# Reading the interface between a minibinder and a Fido domain protein

The target is a Fido domain-containing protein from Paenibacillaceae, and the sequence here may cover just one domain of it. Its binding site is a largely hydrophobic surface built from helices and bordered by loops and acidic side chains.

Target sequence: MTEQLTVPQLLAIHMMHQDRFDVSPGFRNPGFLLQLVDRPLLEGFSGGGDRSSLIRQAALYWHGLARARAFRDGNAALAIHTMMTFLLLNGQELRLDEDELVEAALLCSEWQMELEDCEAWISSRLVRPAPGEPEAPIPSMDKVFPPSYDR

The starting design is a 90-residue minibinder with three helices: MSEELRKILEEIAEDLREVLKEIKEKGITDELEALIKFYFVLKKYRKKVLDYLDKASGGKASSIKLGLMYMRIFIKFLVQFFKEFKKILQ

Here is the predicted structure of the unmutated complex.
């Protein structure tokens, strides 16, 4: 089952984005964020979390947020980080140079990428586990988290 | 990864483990409340991480690039923290 972003997750990303990029606080359209969390499921063919379904849903988060202008500033960075967070929730990570990340964020926010361009960009960078070897994020958070609390 | 970065990430992880312990002890089930606690841990270390990334980049990375590098660390912790929070709720 494909995991979708929750509203609290979107708010956490947005709060840190405001803090890091000195963007103006506040939402232009806070109701849009609530609608967006359902959009990839409604517009994509979400099934058992197959690769093409994940790519389309990730692209819908990225393209949709970049164009919706939900916040006064910083929508480009919010959009791409939201897409990356969705992929991470579903066990996928992008192999990319940070300079490519900057370029893609700006191109999408400047209406130079259609949804299909976002899909292609993601598809060419989505890391697949080697046979018998899963790709792990670096740093590996499962080894530093949380070894000692009781469940 | 460098020893300096590893130490910073371990400090963040230790603080997040304390947050998860508090969540379990107090019976916090509200996701927004949990993620606000998470957010303030990452905010506490934000300058320390950014200072390291700037130094590791030779002082030549743009503000935008440094922000994106930082946010990649932030979202990795966010996803892992959320997974641990869900385990507590089960």
């Amino acid at each position: 089952m494909t995991e979708q972003l929750t509203v609290p997750q979107l708010l956490a990303i947005h709060m840190m984005h405001q803090d890091r990029f000195d963007v103006s606080p506040g939402f232009r359209n806070p109701g849009f964020l609530l609608q967006l969390v359902d959009r990839p499921l409604l517009e994509g063919f979400s099934g058992g979390g197959d690769r093409s379904s994940l790519i389309r849903q990730a692209a819908l988060y990225w393209h949709g947020l970049a164009r919706a202008r939900a916040f006064r500033d910083g929508n480009a960075a919010l959009a791409i980080h939201t897409m990356m967070t969705f992929l991470l929730l579903n066990g996928q990570e992008l192999r990319l140079d940070e300079d490519e990340l900057v370029e893609a964020a700006l191109l999408c926010s400047e209406w130079q990428m259609e949804l299909e361009d976002c899909e292609a960009w993601i598809s060419s960078r989505l890391v697949r586990p080697a046979p018998g070897e899963p790709e792990a994020p670096i740093p590996s958070m499962d080894k530093v988290f949380p070894p000692s609390y009781d469940r | 990864m460098s020893e300096e970065l590893r130490k910073i990430l371990e400090e963040i992880a230790e603080d997040l483990r304390e947050v998860l312990k508090e969540i379990k002890e107090k019976g916090i089930t509200d996701e927004l409340e949990a993620l606000i606690k998470f957010y303030f841990v990452l905010k506490k270390y934000r300058k320390k991480v950014l200072d390291y990334l700037d130094k590791a980049s030779g002082g030549k990375a743009s503000s935008i690039k440094l922000g994106l590098m930082y946010m990649r660390i932030f979202i990795k912790f966010l996803v892992q923290f959320f997974k641990e929070f869900k385990k507590i709720l089960q």

All structures and binding effects here are computed rather than measured, so read each as a prediction. Every variant makes one replacement in the binder and is compared with the reference, the best design so far.

## Helix 3 and the target's helical face

How would L66→Y change the binder's engagement with the target?

Prediction: It weakens engagement. L66, on helix 3, only grazes target R20. The tyrosine variant cannot be placed reliably on the target, so its contacts offer no explanation. The starting design stays the reference.

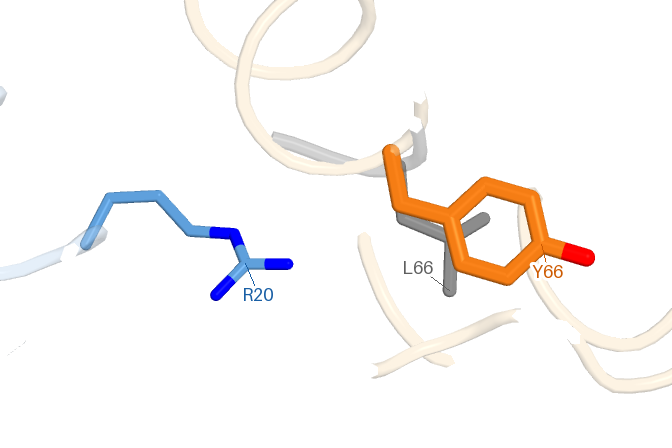
L66→Y laid onto the reference pose, with the old side chain in gray, the new one in orange and target R20 in blue. The close-ups each come from a single predicted structure, whose polar contacts are dashed; the text goes by what most predictions agree on, which may be fewer bonds.

Is the L68→K variant predicted to bind the target more strongly?

Prediction: No, it appears to bind far more weakly. L68 nestles among target A77, H81, L101 and V102. The lysine variant has no dependable pose, but burying a charge in this mostly nonpolar pocket is a likely cost.

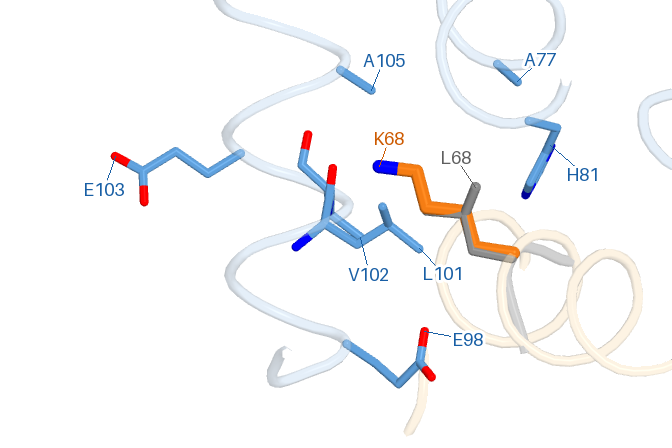
L68→K laid onto the reference pose, among target A77, H81, L101 and V102.

How does L68→Q alter the interaction between binder and target?

Prediction: The interaction is greatly diminished. Again the pose is uncertain. Glutamine is neutral, which suggests that the pocket around L68 disfavors polar groups even without a charge: an amide would have to shed water with few partners to replace it.

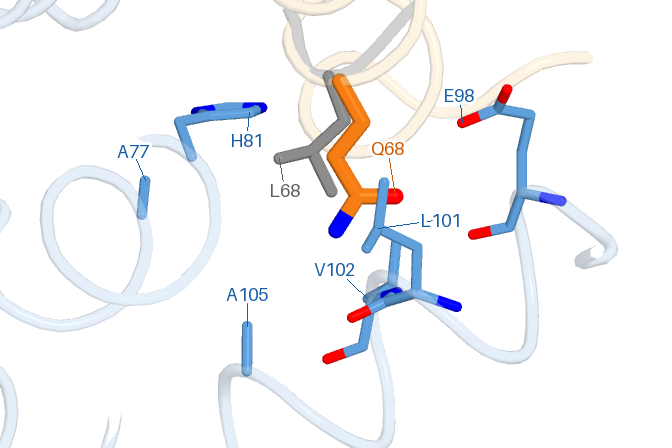
L68→Q laid onto the reference pose, beside target A77, H81, L101 and V102.

Where does M71→L belong: stronger binder, weaker binder or no change?

Prediction: Weaker binder. M71, a turn further along helix 3, lies against target M16 and H81. No trustworthy pose emerges with leucine. Both side chains are hydrophobic, so the difference may be shape, with branched leucine lacking methionine's reach and flexibility.

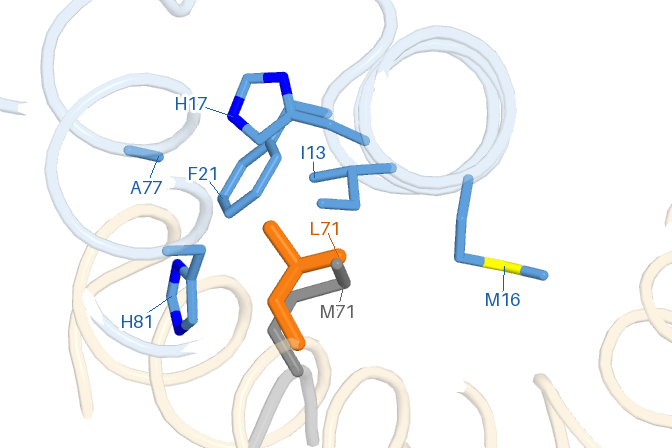
M71→L with target I13, M16, H17 and H81.

What would L68→F do to the binder's engagement with the target?

Prediction: It strengthens engagement greatly. Phenylalanine keeps leucine's contacts with target A77, H81, L101 and V102, and also reaches F21 and A105. A few contacts change elsewhere, but the likeliest explanation is that the larger nonpolar ring fills the pocket more completely. This variant becomes the reference.

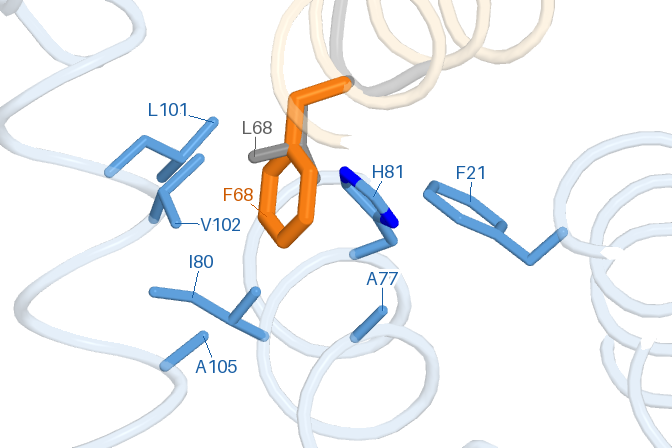
L68→F among target F21, A77, H81, L101, V102 and A105.

Is the Y70→M variant expected to bind more strongly?

Prediction: Yes, it appears to bind more strongly. Y70 rests on target M16, whereas methionine only brushes it. On binder helix 2, I36 and Y39 now meet target F21, and binder F38 meets target M16. Meanwhile, binder F68 loses target F21, and binder L50 and S63 let go of target R20. Removing the bulky ring may let helix 2 settle against the target. M70 joins F68 in the reference.

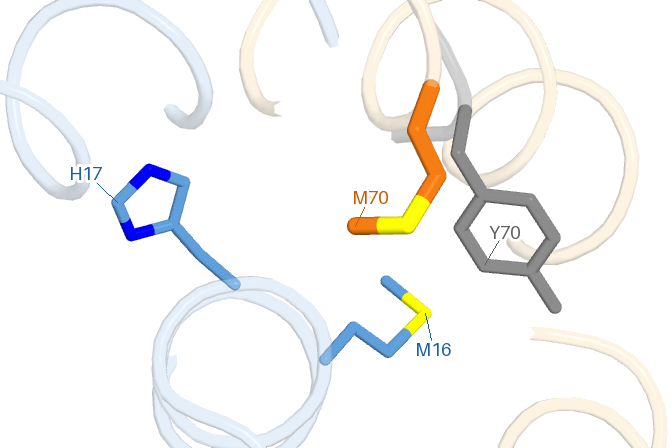
Y70→M beside target M16 and H17.

## Helix 2 and the end of helix 3

How does F40→K affect the interaction?

Prediction: The interaction is diminished. Neither side chain at this helix 2 position makes lasting contact with the target. Yet binder I36 loses target F21, binder K43 loses its salt bridge to target D19, and binder R46 loses a hydrogen bond to the backbone of target H17. The effect seems indirect, perhaps a change in how the helix sits. F40 stays.

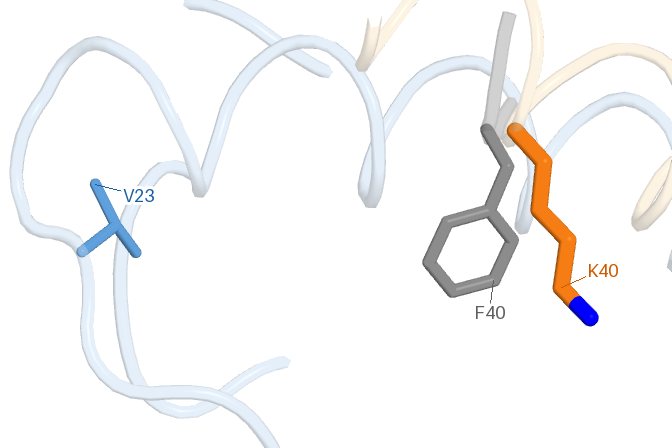
F40→K with target V23.

Does F82→I make a stronger binder, a weaker binder or no change?

Prediction: Stronger binder. Near the end of helix 3, both phenylalanine and isoleucine lean on target Q9. The difference appears at binder E31, which now touches Q9 and hydrogen bonds to it. The smaller side chain plausibly leaves room for that pairing. I82 is carried forward with F68 and M70.

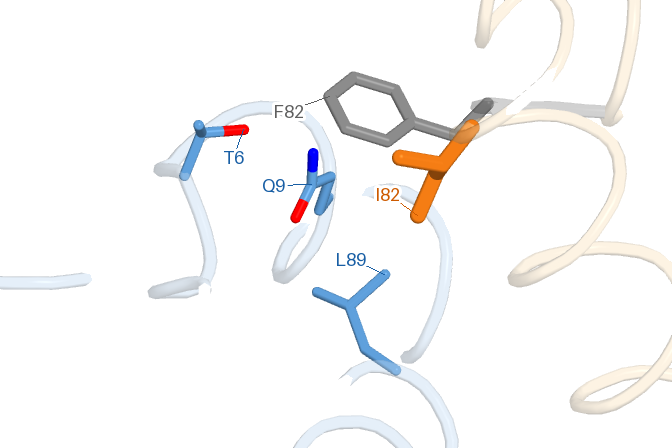
F82→I with target T6, Q9 and L89.

How would E31→I change engagement with the target?

Prediction: It weakens engagement sharply. E31, at the start of helix 2, hydrogen bonds to target T6 and Q9 while lying against P8. Isoleucine's side chain cannot hydrogen bond and retains only P8. The binder also shifts, and its helix 1 residues A13, L16 and R17 lose target F145. The glutamate's polar contacts probably help hold the whole binder in position, and E31 stays.

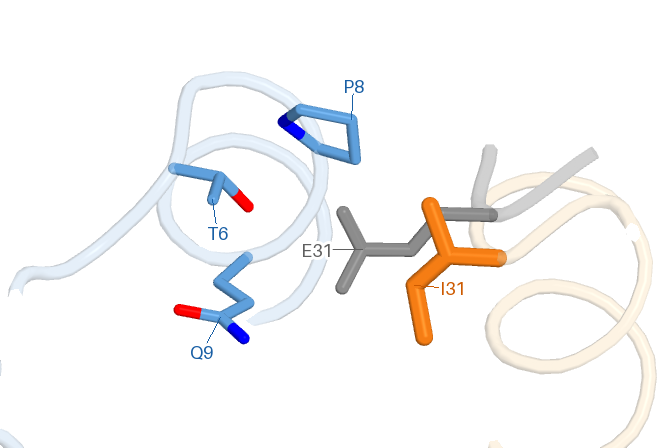
E31→I beside target T6, P8 and Q9.

Is the F40→L variant predicted to bind more strongly?

Prediction: No, it appears comparable. Like phenylalanine, leucine has no persistent partner on the target. Taken with the lysine result, this suggests that hydrophobic character matters more here than an aromatic ring. The reference keeps F40.

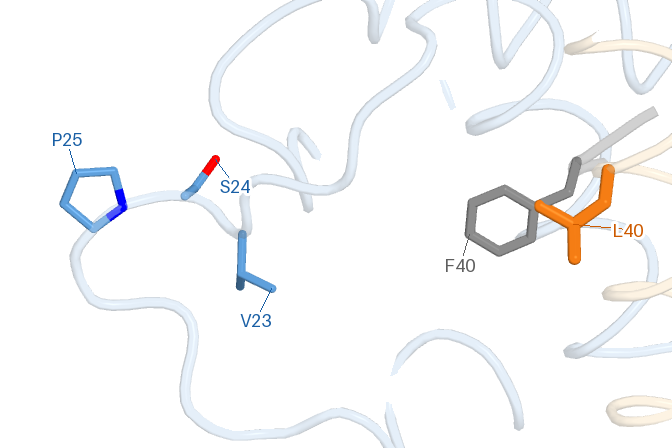
F40→L with target V23, S24 and P25.

## The rim and the center of the interface

How does E84→D alter the interaction?

Prediction: It leaves the interaction essentially unaltered. E84 sits late in helix 3, and neither it nor the shorter aspartate consistently touches the target. Contacts from binder A13 to target F145 and from binder M71 to target I13 drop away at no evident cost. The reference is unchanged.

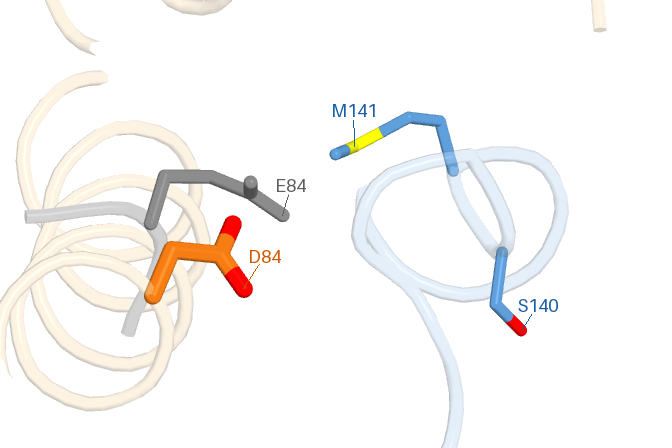
E84→D with target S140 and M141.

Which bin fits E84→A: stronger binder, weaker binder or no change?

Prediction: No appreciable change. Alanine removes the charge and most of the side chain, finds no regular target partner, and loses the same contacts elsewhere as aspartate. The acid seems to contribute little, though E84 remains in the reference.

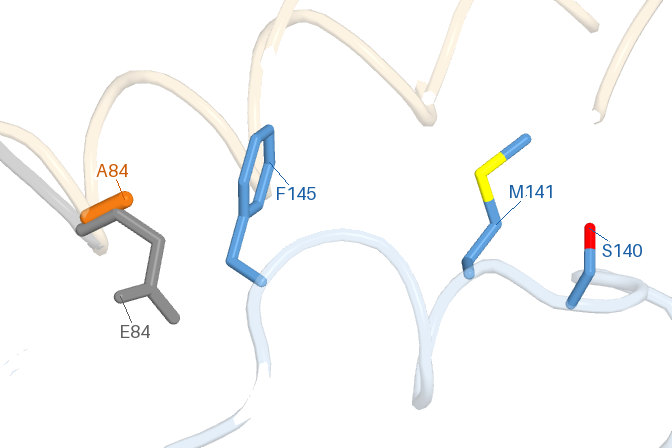
E84→A with target S140, M141 and F145.

What would R46→Y do to engagement?

Prediction: It leaves engagement about the same. R46, on helix 2, hydrogen bonds to the backbone of target M16 and H17 and forms a salt bridge with D19. Tyrosine keeps the M16 bond and still touches D19, but gives up the H17 bond and the charge pairing.

Elsewhere, binder I36 gains target M15, and binder L50 and S63 regain target R20, while some packing against target T6, M16 and V102 is lost. These changes may simply cancel. R46 is retained.

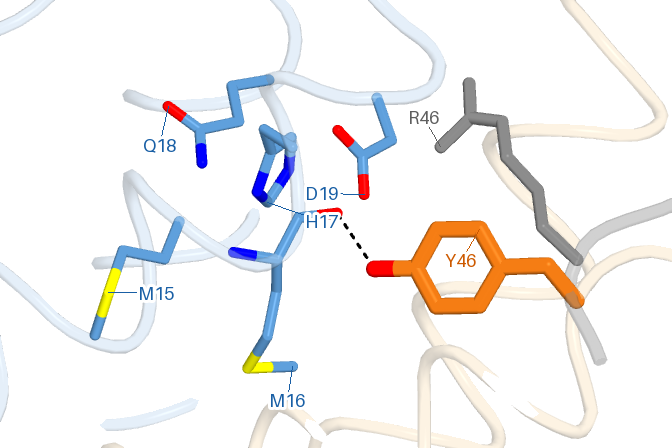
R46→Y beside target M16, H17 and D19.

Is the E84→R variant expected to bind more strongly?

Prediction: No, it appears comparable. Unlike glutamate, arginine reaches the target's C-terminal loop, lying against F145 and forming a salt bridge with D150. An exposed ion pair competes with water, and ordering a long side chain has a cost, which may explain why the new contacts bring no clear gain. The reference keeps E84.

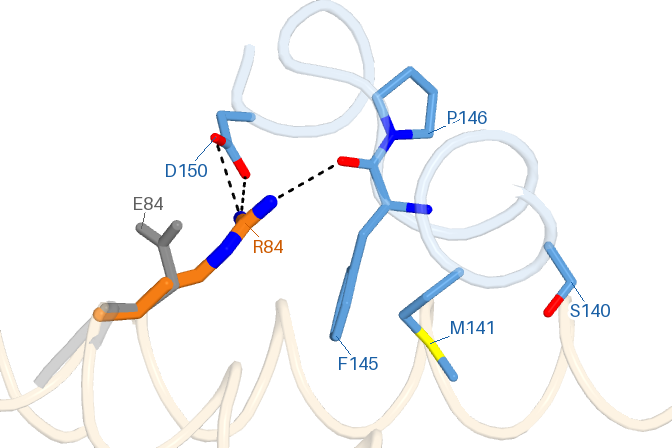
E84→R with target F145, P146 and D150.

How does M71→K alter the interaction between binder and target?

Prediction: The interaction is diminished. In the current reference, M71 fits among target I13, M16, H17 and H81. Lysine adds a hydrogen bond to H17 but loses I13. The binder moves, gaining some peripheral contacts while its L16 and R17 lose target F145 and its Y39 loses target M16. The hydrogen bond probably cannot repay the cost of burying a charge. Together with the leucine result, this suggests a need for both reach and nonpolar character, and M71 stays.

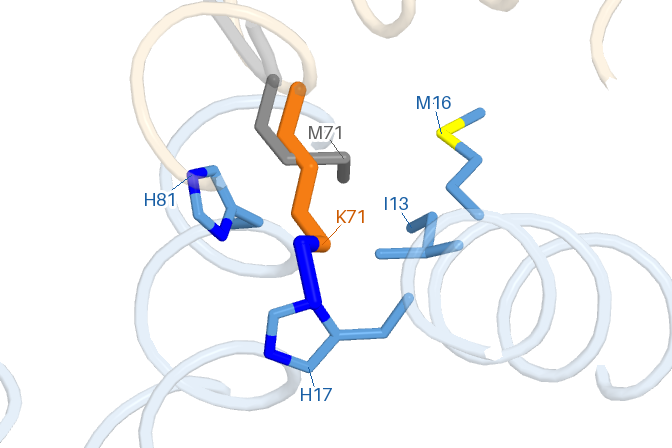
M71→K among target I13, M16, H17 and H81.

## The whole interface

The best design combines L68→F, Y70→M and F82→I, and it is predicted to bind far better than the starting design, with a confidently modeled interface.

Final sequence: MSEELRKILEEIAEDLREVLKEIKEKGITDELEALIKFYFVLKKYRKKVLDYLDKASGGKASSIKLGFMMMRIFIKFLVQFIKEFKKILQ

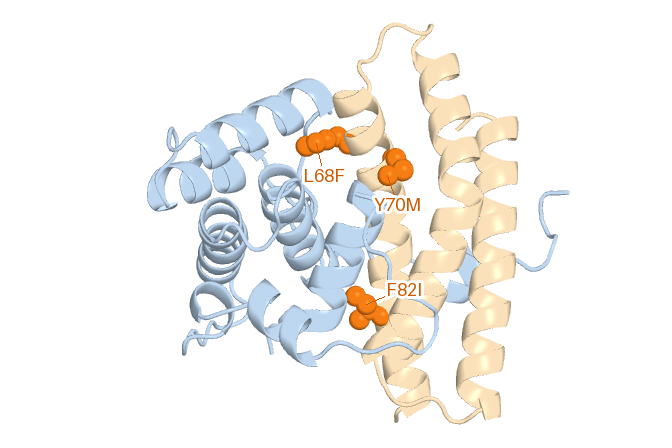
The final complex, with the target in pale blue, the binder in pale orange and the side chains from L68→F, Y70→M and F82→I as orange spheres.

What does this target want from a binder? The predictions favor a hydrophobic center on helix 3. Binder position 68 does best with phenylalanine, in the pocket formed by target A77, H81, L101, V102 and A105. Position 71 favors methionine's long, flexible, uncharged chain. Bigger is not always better, since methionine at 70 and isoleucine at 82 beat the original aromatics, apparently by helping helix 2 make its own contacts.

On helix 2, the predictions favor glutamate at 31, hydrogen bonding to target T6 and Q9, and a hydrophobic residue at 40. Position 46 accepts arginine or tyrosine, and 84 tolerates acidic, small or basic side chains. The choices they advise against are polar or charged residues at 68, leucine or lysine at 71, tyrosine at 66, lysine at 40, and trading the hydrogen bonds at 31 for hydrophobic contact alone.